Substitutions in a nanobody against ribosomal protein L7A

The surface covered by this nanobody lay on L7A, a large ribosomal subunit protein from Bacillota. It comprised two helical stretches, where lysines and a glutamate bordered hydrophobic side chains, and a loop offering exposed backbone, a cysteine and acidic residues.

Target sequence: MFNELKNHKVIGVKQTIKTLKGLCGDEEIIVYVADDAENSVLSSLLKVTEELNIEVQRVATMKELGELCGIDVGAAAALLFKQ

Starting nanobody: QVQLVESGGGLVQAGGSLRLSCAASGFIDGIDLMAWYRQAPGKEREWVAAIRTGDGTTRYADSVKGRFTISRDNAKNTVYLQMNSLKPEDTAVYYCNVRADIDPFELKTYWGQGTQVTVSA

Co-folded model of the target and the binder:
């Protein structure tokens, strides 16, 4: 229980992929991607989400996604643990 | 292409037990997670249980905890689901899922065709 709150969000494409590959299937998550990110940056992440049948939420820009994550820079992808 | 084949489904009365098995038709390199899912008519497929091949850690959906047990046979790459105290609500097609992790940037999954479990009142 105590460690459930340790990773409320994960920022970045590589870190999101790593987190997704470590899940067992009982986790409630949302994956966000920015529409203005380059396809080459997102391609591996999108394949992983498709393989896991995980819904991806789209945000218009990397700037907006960065703001949602509470950071001063843009983000191409992020993962949020729900709750 | 490697196929997963489930067996052990059938018709059983409430309170009964079934044991599901899932075997691969060939070699799968890098298996790190084996899981069971189920899908009832008109519902989305839902996760039931998983076992991590590295350390044997198991996880269960709340609806099956204490009644179902996932296990595996490393020598045969076979995963099992022992289902006890079955309820009509457990009626579904049960699917085996295997995840292979051989590349930091990719994930490969394999799905079985499913085996029907029907629990009568």
């Amino acid at each position: 229980m105590f460690n459930e709150l340790k990773n409320h969000k994960v920022i970045g494409v590589k870190q999101t992929i790593k987190t997704l590959k470590g899940l067992c299937g009982d986790e409630e998550i949302i994956v966000y991607v920015a529409d203005d990110a380059e396809n080459s940056v997102l391609s591996s992440l999108l394949k992983v989400t498709e393989e896991l049948n995980i819904e991806v939420q789209r945000v218009a820009t990397m700037k907006e996604l960065g703001e949602l994550c509470g950071i001063d820079v843009g983000a191409a992808a992020a993962l949020l643990f729900k709750q | 292409q490697v196929q997963l084949v489930e067996s052990g489904g059938g018709l059983v009365q409430a309170g009964g037990s079934l044991r599901l098995s899932c075997a691969a038709s060939g070699f799968i390199d890098g298996i790190d997670l084996m899981a069971w899912y189920r899908q009832a008519p008109g519902k989305e497929r839902e996760w039931v249980a998983a076992i991590r091949t590295g350390d044997g850690t198991t996880r269960y959906a709340d609806s099956v905890k204490g009644r179902f047990t996932i296990s595996r046979d490393n020598a045969k790459n076979t995963v099992y689901l022992q289902m006890n105290s079955l309820k009509p609500e457990d009626t579904a097609v049960y699917y085996c899922n295997v995840r292979a992790d051989i590349d930091p940037f990719e994930l490969k999954t394999y799905w079985g065709q499913g085996t029907q479990v029907t629990v009568s009142a």

All structures and binding outcomes here came from computation, not from experiments. Residues are numbered sequentially along each chain, without an antibody numbering scheme.

In the starting model, the binder's Leu33 (CDR1), Trp47 (framework), Arg52 and Arg59 (both CDR2) met the target from Gly22 to Asp26. CDR3 gathered around the target's Lys21 and reached its Val48, Glu51 and Leu52. Each candidate was built on the best design so far, the incumbent, and compared with it.

1. R52L in CDR2, with R99L and L107S in CDR3, was predicted to be strongly deleterious. The arginines had hydrogen-bonded to the target backbone at Gly22 and Leu23, while binder Leu107 had rested against target Lys21, Val48 and Leu52. No reliable pose emerged, but removing hydrogen-bond donors and hydrophobic bulk together may have cost too much.

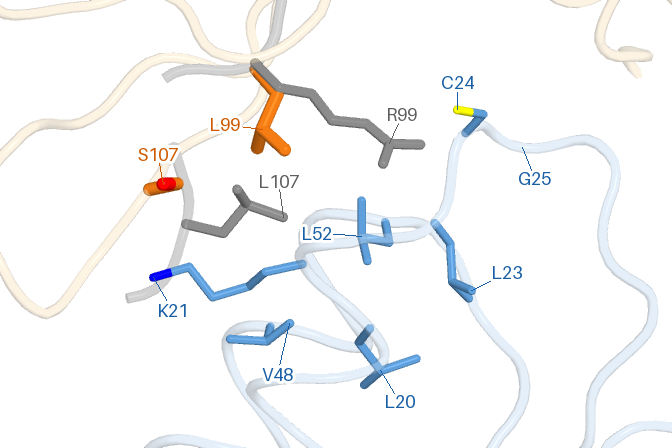
L107S and R99L are overlaid on the incumbent's pose near target Lys21, Leu23, Val48 and Leu52, with old side chains gray, new ones orange and target residues blue. Throughout, dashed lines are the polar contacts of just the one model drawn; a bond that most other predictions lack is treated as absent in the text.

2. R59W in CDR2 and D101W in CDR3 were predicted to be harmful. Trp59 kept contact with target Cys24, and Trp101 lay against target Ile17, Lys21 and Val48. However, salt bridges to the target's Asp26 and Lys21 vanished, as did CDR3 backbone hydrogen bonds to that lysine. The added nonpolar contact apparently did not repay the polar losses.

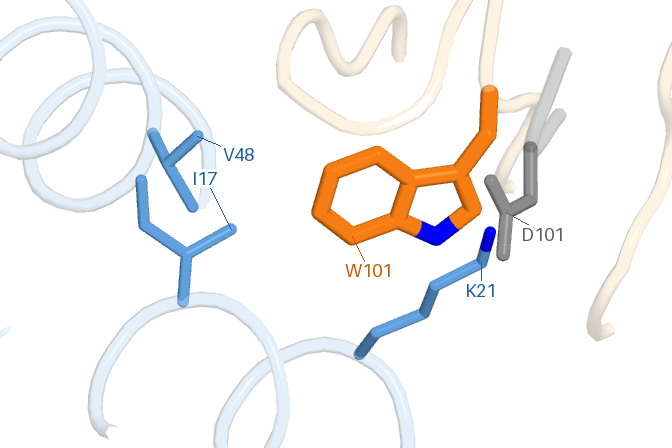
D101W is shown with target Ile17, Lys21 and Val48.

3. The combination of R59N, R99M and F105H was predicted to be very harmful. Asparagine could not reproduce Arg59's salt bridge to target Asp26, nor methionine Arg99's hydrogen bond to target Leu23. Phe105 in CDR3 had only grazed the target. Without a dependable model of the complex, the cause remained open.

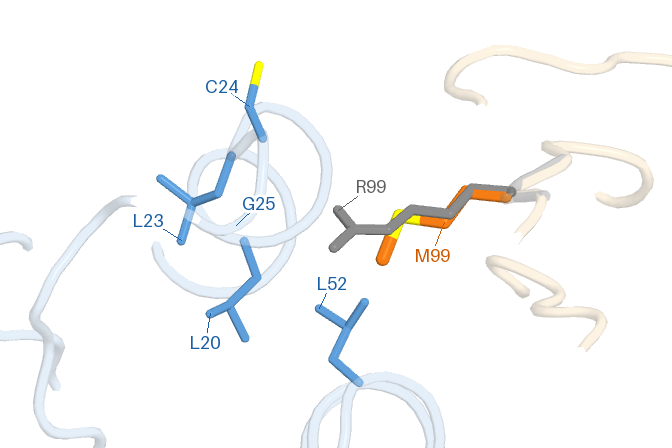
R99M is overlaid on the incumbent's pose beside target Leu20, Leu23 and Leu52.

4. Pairing L33R with D101E was predicted to be deleterious. Binder Leu33 had touched target Cys24, and Asp101 had paired with target Lys21. The new pose was uncertain, though a charge at a nonpolar contact or an overlong acid could each have fitted poorly.

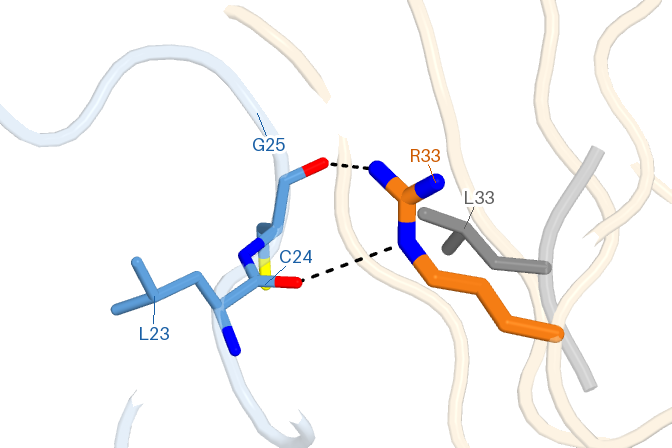
L33R appears beside target Leu23, Cys24 and Gly25.

5. A strongly deleterious effect was predicted for R59Y, F105T and T109W. Thr109 in CDR3 had hydrogen-bonded to target Glu51 through both backbone and side chain. Losing its hydroxyl along with the binder's Arg59 charge was a plausible cause, although the candidate could not be placed reliably.

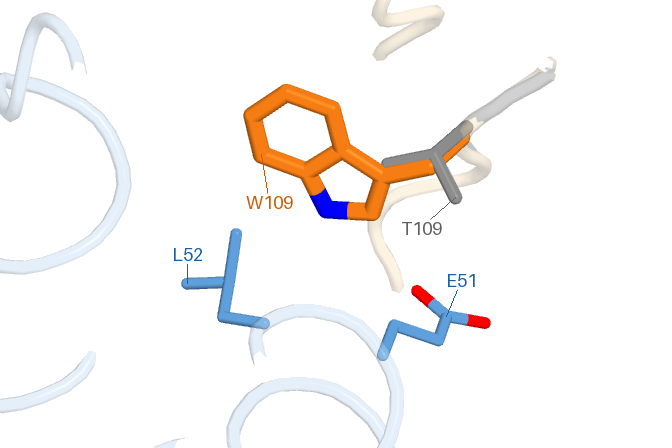
T109W is drawn with target Glu51 and Leu52.

6. D32N in CDR1 and E106D in CDR3 were predicted to be beneficial, and both were carried forward. Residue 32 still only brushed target Lys21. Asp106 kept the backbone hydrogen bond to that lysine and added packing and a salt bridge with target Lys47, suggesting that the shorter acid placed its charge better. Binder Pro104 gained a backbone bond to Lys21 and Phe105 reached target Ile17, while Leu107 left target Val48.

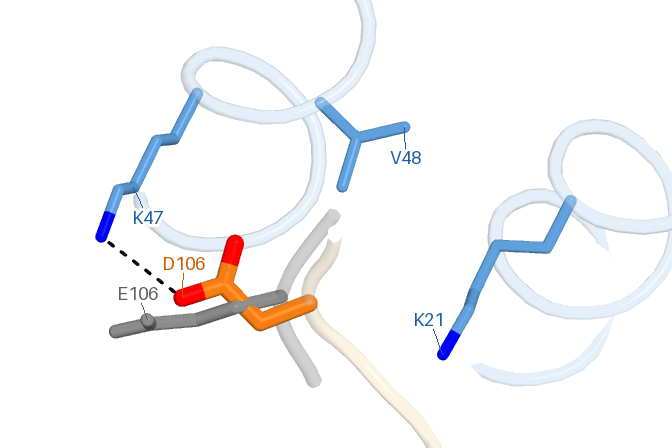
E106D is shown among target Lys21, Lys47 and Val48.

7. Against the new incumbent, L33W, D103E and D106W were predicted to be harmful. Trp33 added contact with target Leu23 and bonded to the backbone of target Gly22, but binder Arg52 lost its own bond there. Glu103 preserved the backbone bond to target Lys21. Trp106 still touched target Lys47 but formed no salt bridge, a loss that may have outweighed the gains.

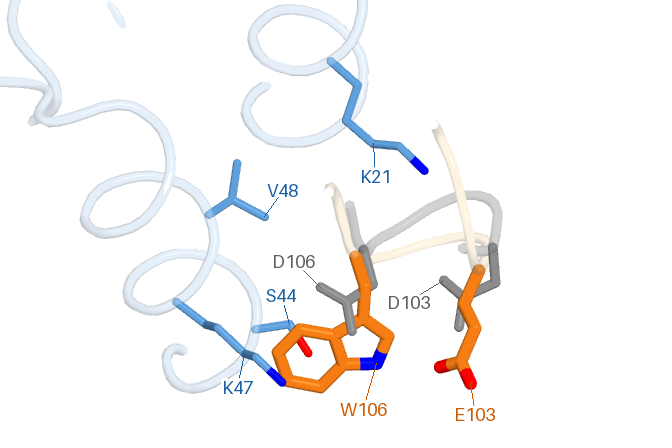
D106W and D103E appear with target Lys21, Ser44, Lys47 and Val48.

8. K108N and T109W, late in CDR3, were predicted to be highly deleterious. Lys108 had scarcely met target Glu51, whereas Thr109 had hydrogen-bonded to it. No trustworthy pose resulted, but a second setback involving T109W cast suspicion on the bulky tryptophan.

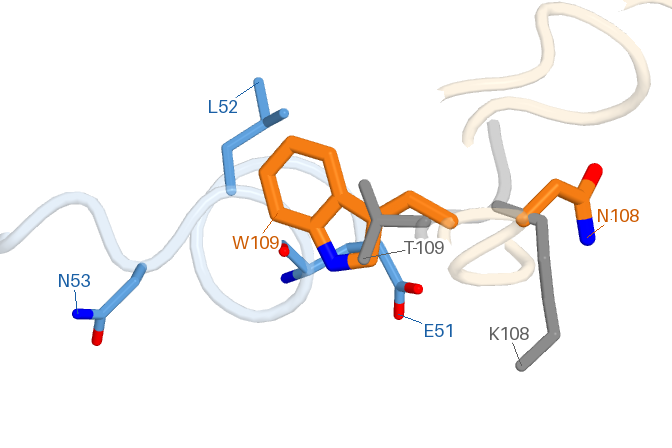
T109W and K108N are overlaid on the incumbent's pose near target Glu51, Leu52 and Asn53.

9. D101Q with F105Y was predicted to be very harmful. Tyr105 lay against target Lys14 and Ile17 just as phenylalanine had. Gln101 touched target Lys21 but lacked the charge for a salt bridge, and binder Asp106 lost its packing against target Lys47. The missing charge seemed the likelier explanation.

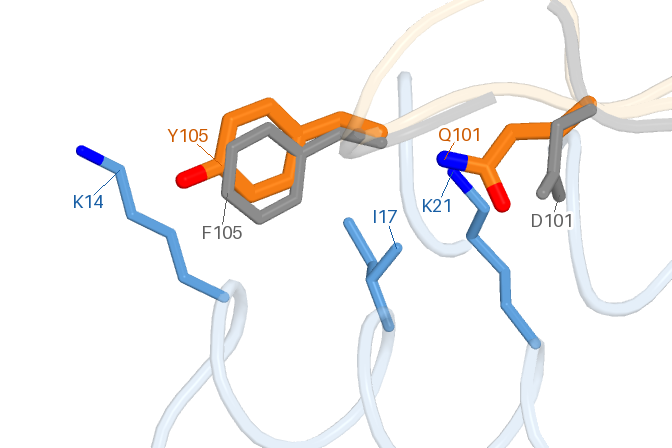
F105Y and D101Q are drawn with target Lys14, Ile17 and Lys21.

10. Together, R99K, F105L and L107V were predicted to be helpful, and this candidate became the incumbent. Lys99 stayed against target Leu52 and extended its hydrogen bonding from the backbone of Leu23 to those of Leu20 and Lys21, as suits a compact ammonium group among carbonyls. Val107 retained leucine's partners and regained target Val48. These gains presumably offset looser contact at binder Leu105 and Thr109.

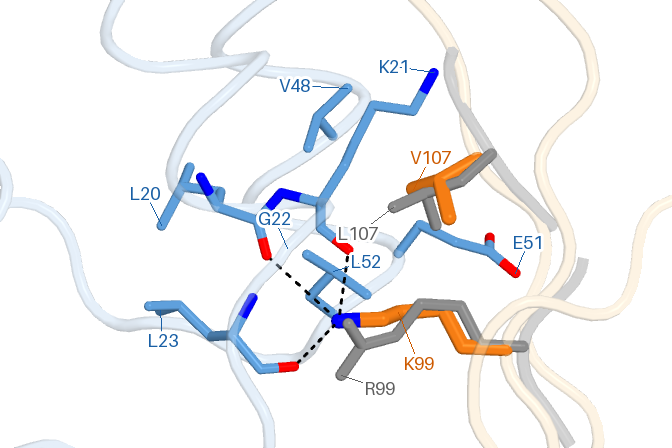
R99K and L107V are shown with target Leu20, Lys21, Leu23, Val48 and Leu52.

11. For N32Q and V107Y, the predicted effect was severely deleterious. Gln32 remained marginal to the interface. Tyr107 lost target Val48, and binder Lys99 lost its bonds to the target backbone, although Thr109 regained packing against target Glu51. The large ring may have displaced neighbouring parts of CDR3.

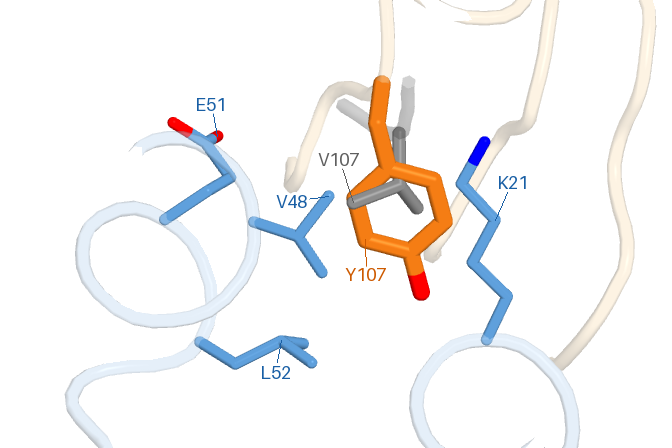
V107Y appears among target Lys21, Val48, Glu51 and Leu52.

12. K99M and D101Y were predicted to be very harmful. They removed both the amine that had bonded to the target backbone and the acid that had paired with target Lys21. The pose was unreliable, and the two effects could not be separated.

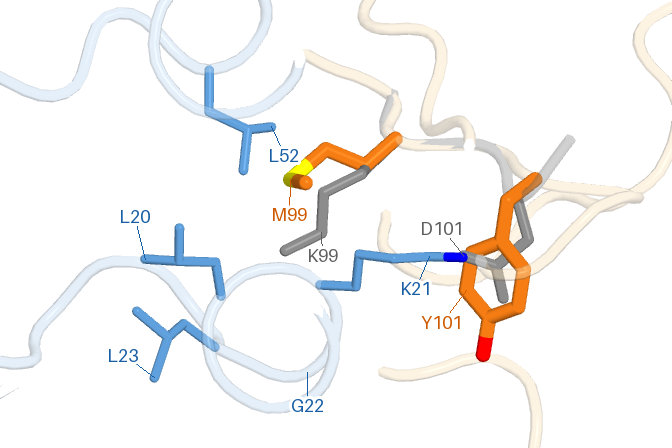
K99M and D101Y are overlaid on the incumbent's pose near target Leu20, Lys21, Leu23 and Leu52.

13. Combining D101Q with D106E was predicted to be strongly deleterious. The binder's aspartates had formed salt bridges with target Lys21 and Lys47. Neutralizing one and lengthening the other may have disturbed both pairings, but no credible pose was available to show it.

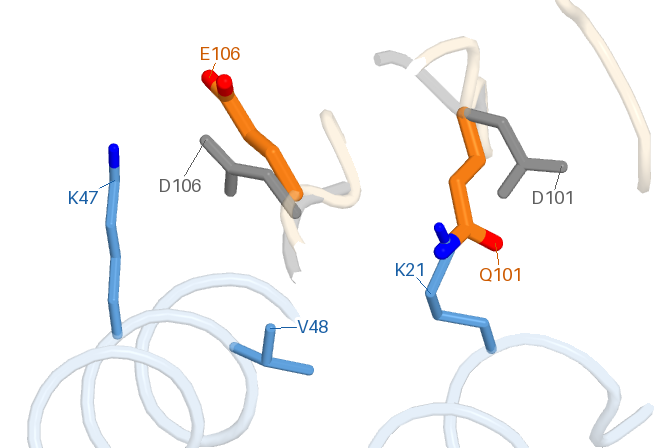
D106E and D101Q are overlaid on the incumbent's pose beside target Lys21, Lys47 and Val48.

14. N32M and L105I were predicted to be harmful. Both positions went from glancing to closer contact, Met32 with target Lys21 and Ile105 with target Ser44. Meanwhile, Lys21 lost packing from binder Asp101 and a backbone bond from Pro104, so the peripheral gains perhaps came at the expense of the central grip.

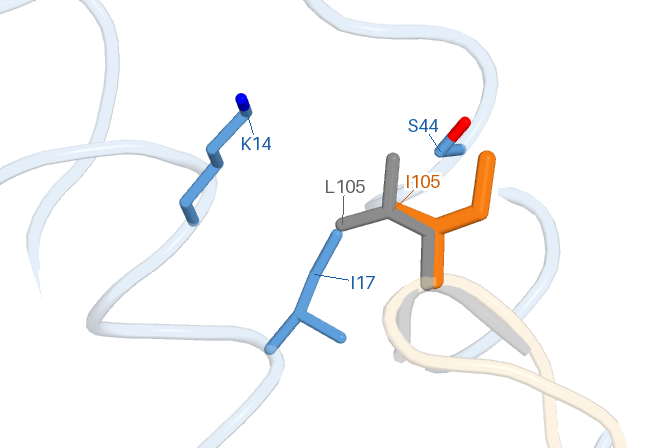
L105I is drawn with target Lys14, Ile17 and Ser44.

15. The set R59W, K99Q and P104L was predicted to be highly deleterious. Arg59 had by now paired with both Asp26 and Glu27 of the target, Lys99 had bonded to the target backbone, and Pro104's backbone had engaged target Lys21. Lost salt bridges or an altered CDR3 shape could have been responsible, but the placement was too uncertain to tell.

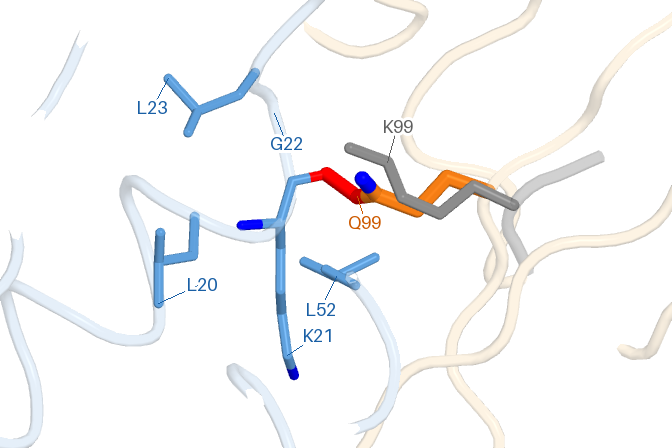
K99Q is shown with target Leu20, Lys21, Leu23 and Leu52.

16. A very harmful effect was predicted for D101Q with D106F. Neither new side chain could replace the salt bridges to target Lys21 and Lys47. Although no dependable pose emerged, the result fitted a preference for acids opposite these lysines.

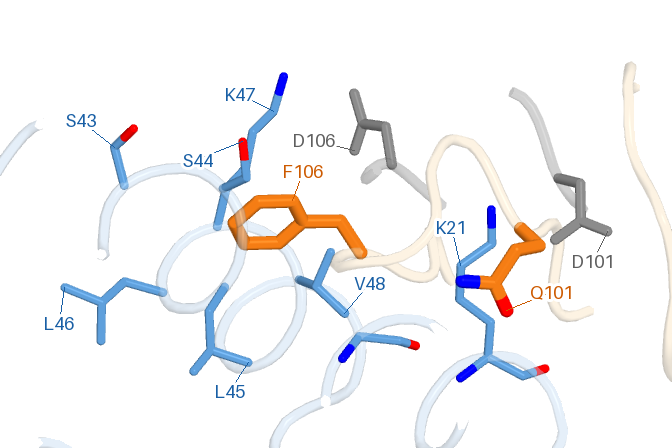
D106F and D101Q are overlaid on the incumbent's pose near target Lys21, Ser44, Lys47 and Val48.

17. K99M with P104D was predicted to be beneficial, and both were kept. Met99 gave up lysine's hydrogen bonds and lay against target Lys21 and Leu52, while binder Arg52 gained bonds to the backbone of target Lys21 and Leu23 and contact with Gly22. Asp104 retained the backbone bond to Lys21, and binder Val107 lost target Val48. Arg52 seemed to take over the polar role, suggesting that earlier setbacks with Met99 depended on the accompanying substitutions.

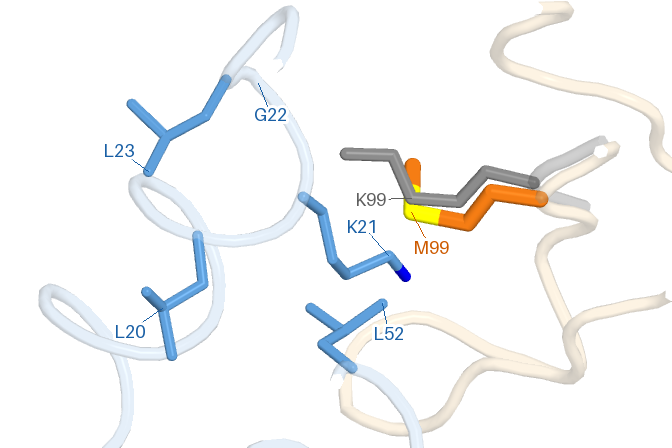
K99M appears with target Leu20, Lys21, Gly22, Leu23 and Leu52.

That candidate was the best overall. Relative to the start it carried D32N, R99M, P104D, F105L, E106D and L107V, which together were predicted to be strongly beneficial and gave a confidently modelled interface.

Final nanobody: QVQLVESGGGLVQAGGSLRLSCAASGFIDGINLMAWYRQAPGKEREWVAAIRTGDGTTRYADSVKGRFTISRDNAKNTVYLQMNSLKPEDTAVYYCNVMADIDDLDVKTYWGQGTQVTVSA

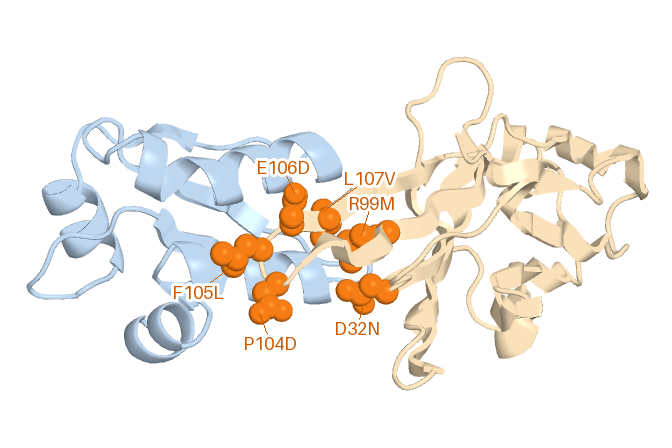
The whole final complex is shown with the target pale blue, the binder pale orange and side chains that differ from the start as orange spheres.

The predictions favored a binder that surrounded target Lys21, with a salt bridge from Asp101 and backbone hydrogen bonds from residues 103 and 104. They also favored a short acid at binder position 106 opposite target Lys47, arginine at 59 opposite target Asp26 and Glu27, and threonine at 109 beside target Glu51. The target backbone from Lys21 to Leu23 suited hydrogen-bond donors, finally supplied by binder Arg52 and Asn32. Binder Leu33 and Trp47 covered target Cys24, while moderately sized nonpolar side chains at 99 and 107 covered target Leu52.

Because substitutions always came in groups, these preferences remained inferences. The changes to avoid, on the predictions, were replacing the binder's Asp101 or Arg59 and putting large aromatic rings at 106, 107 or 109.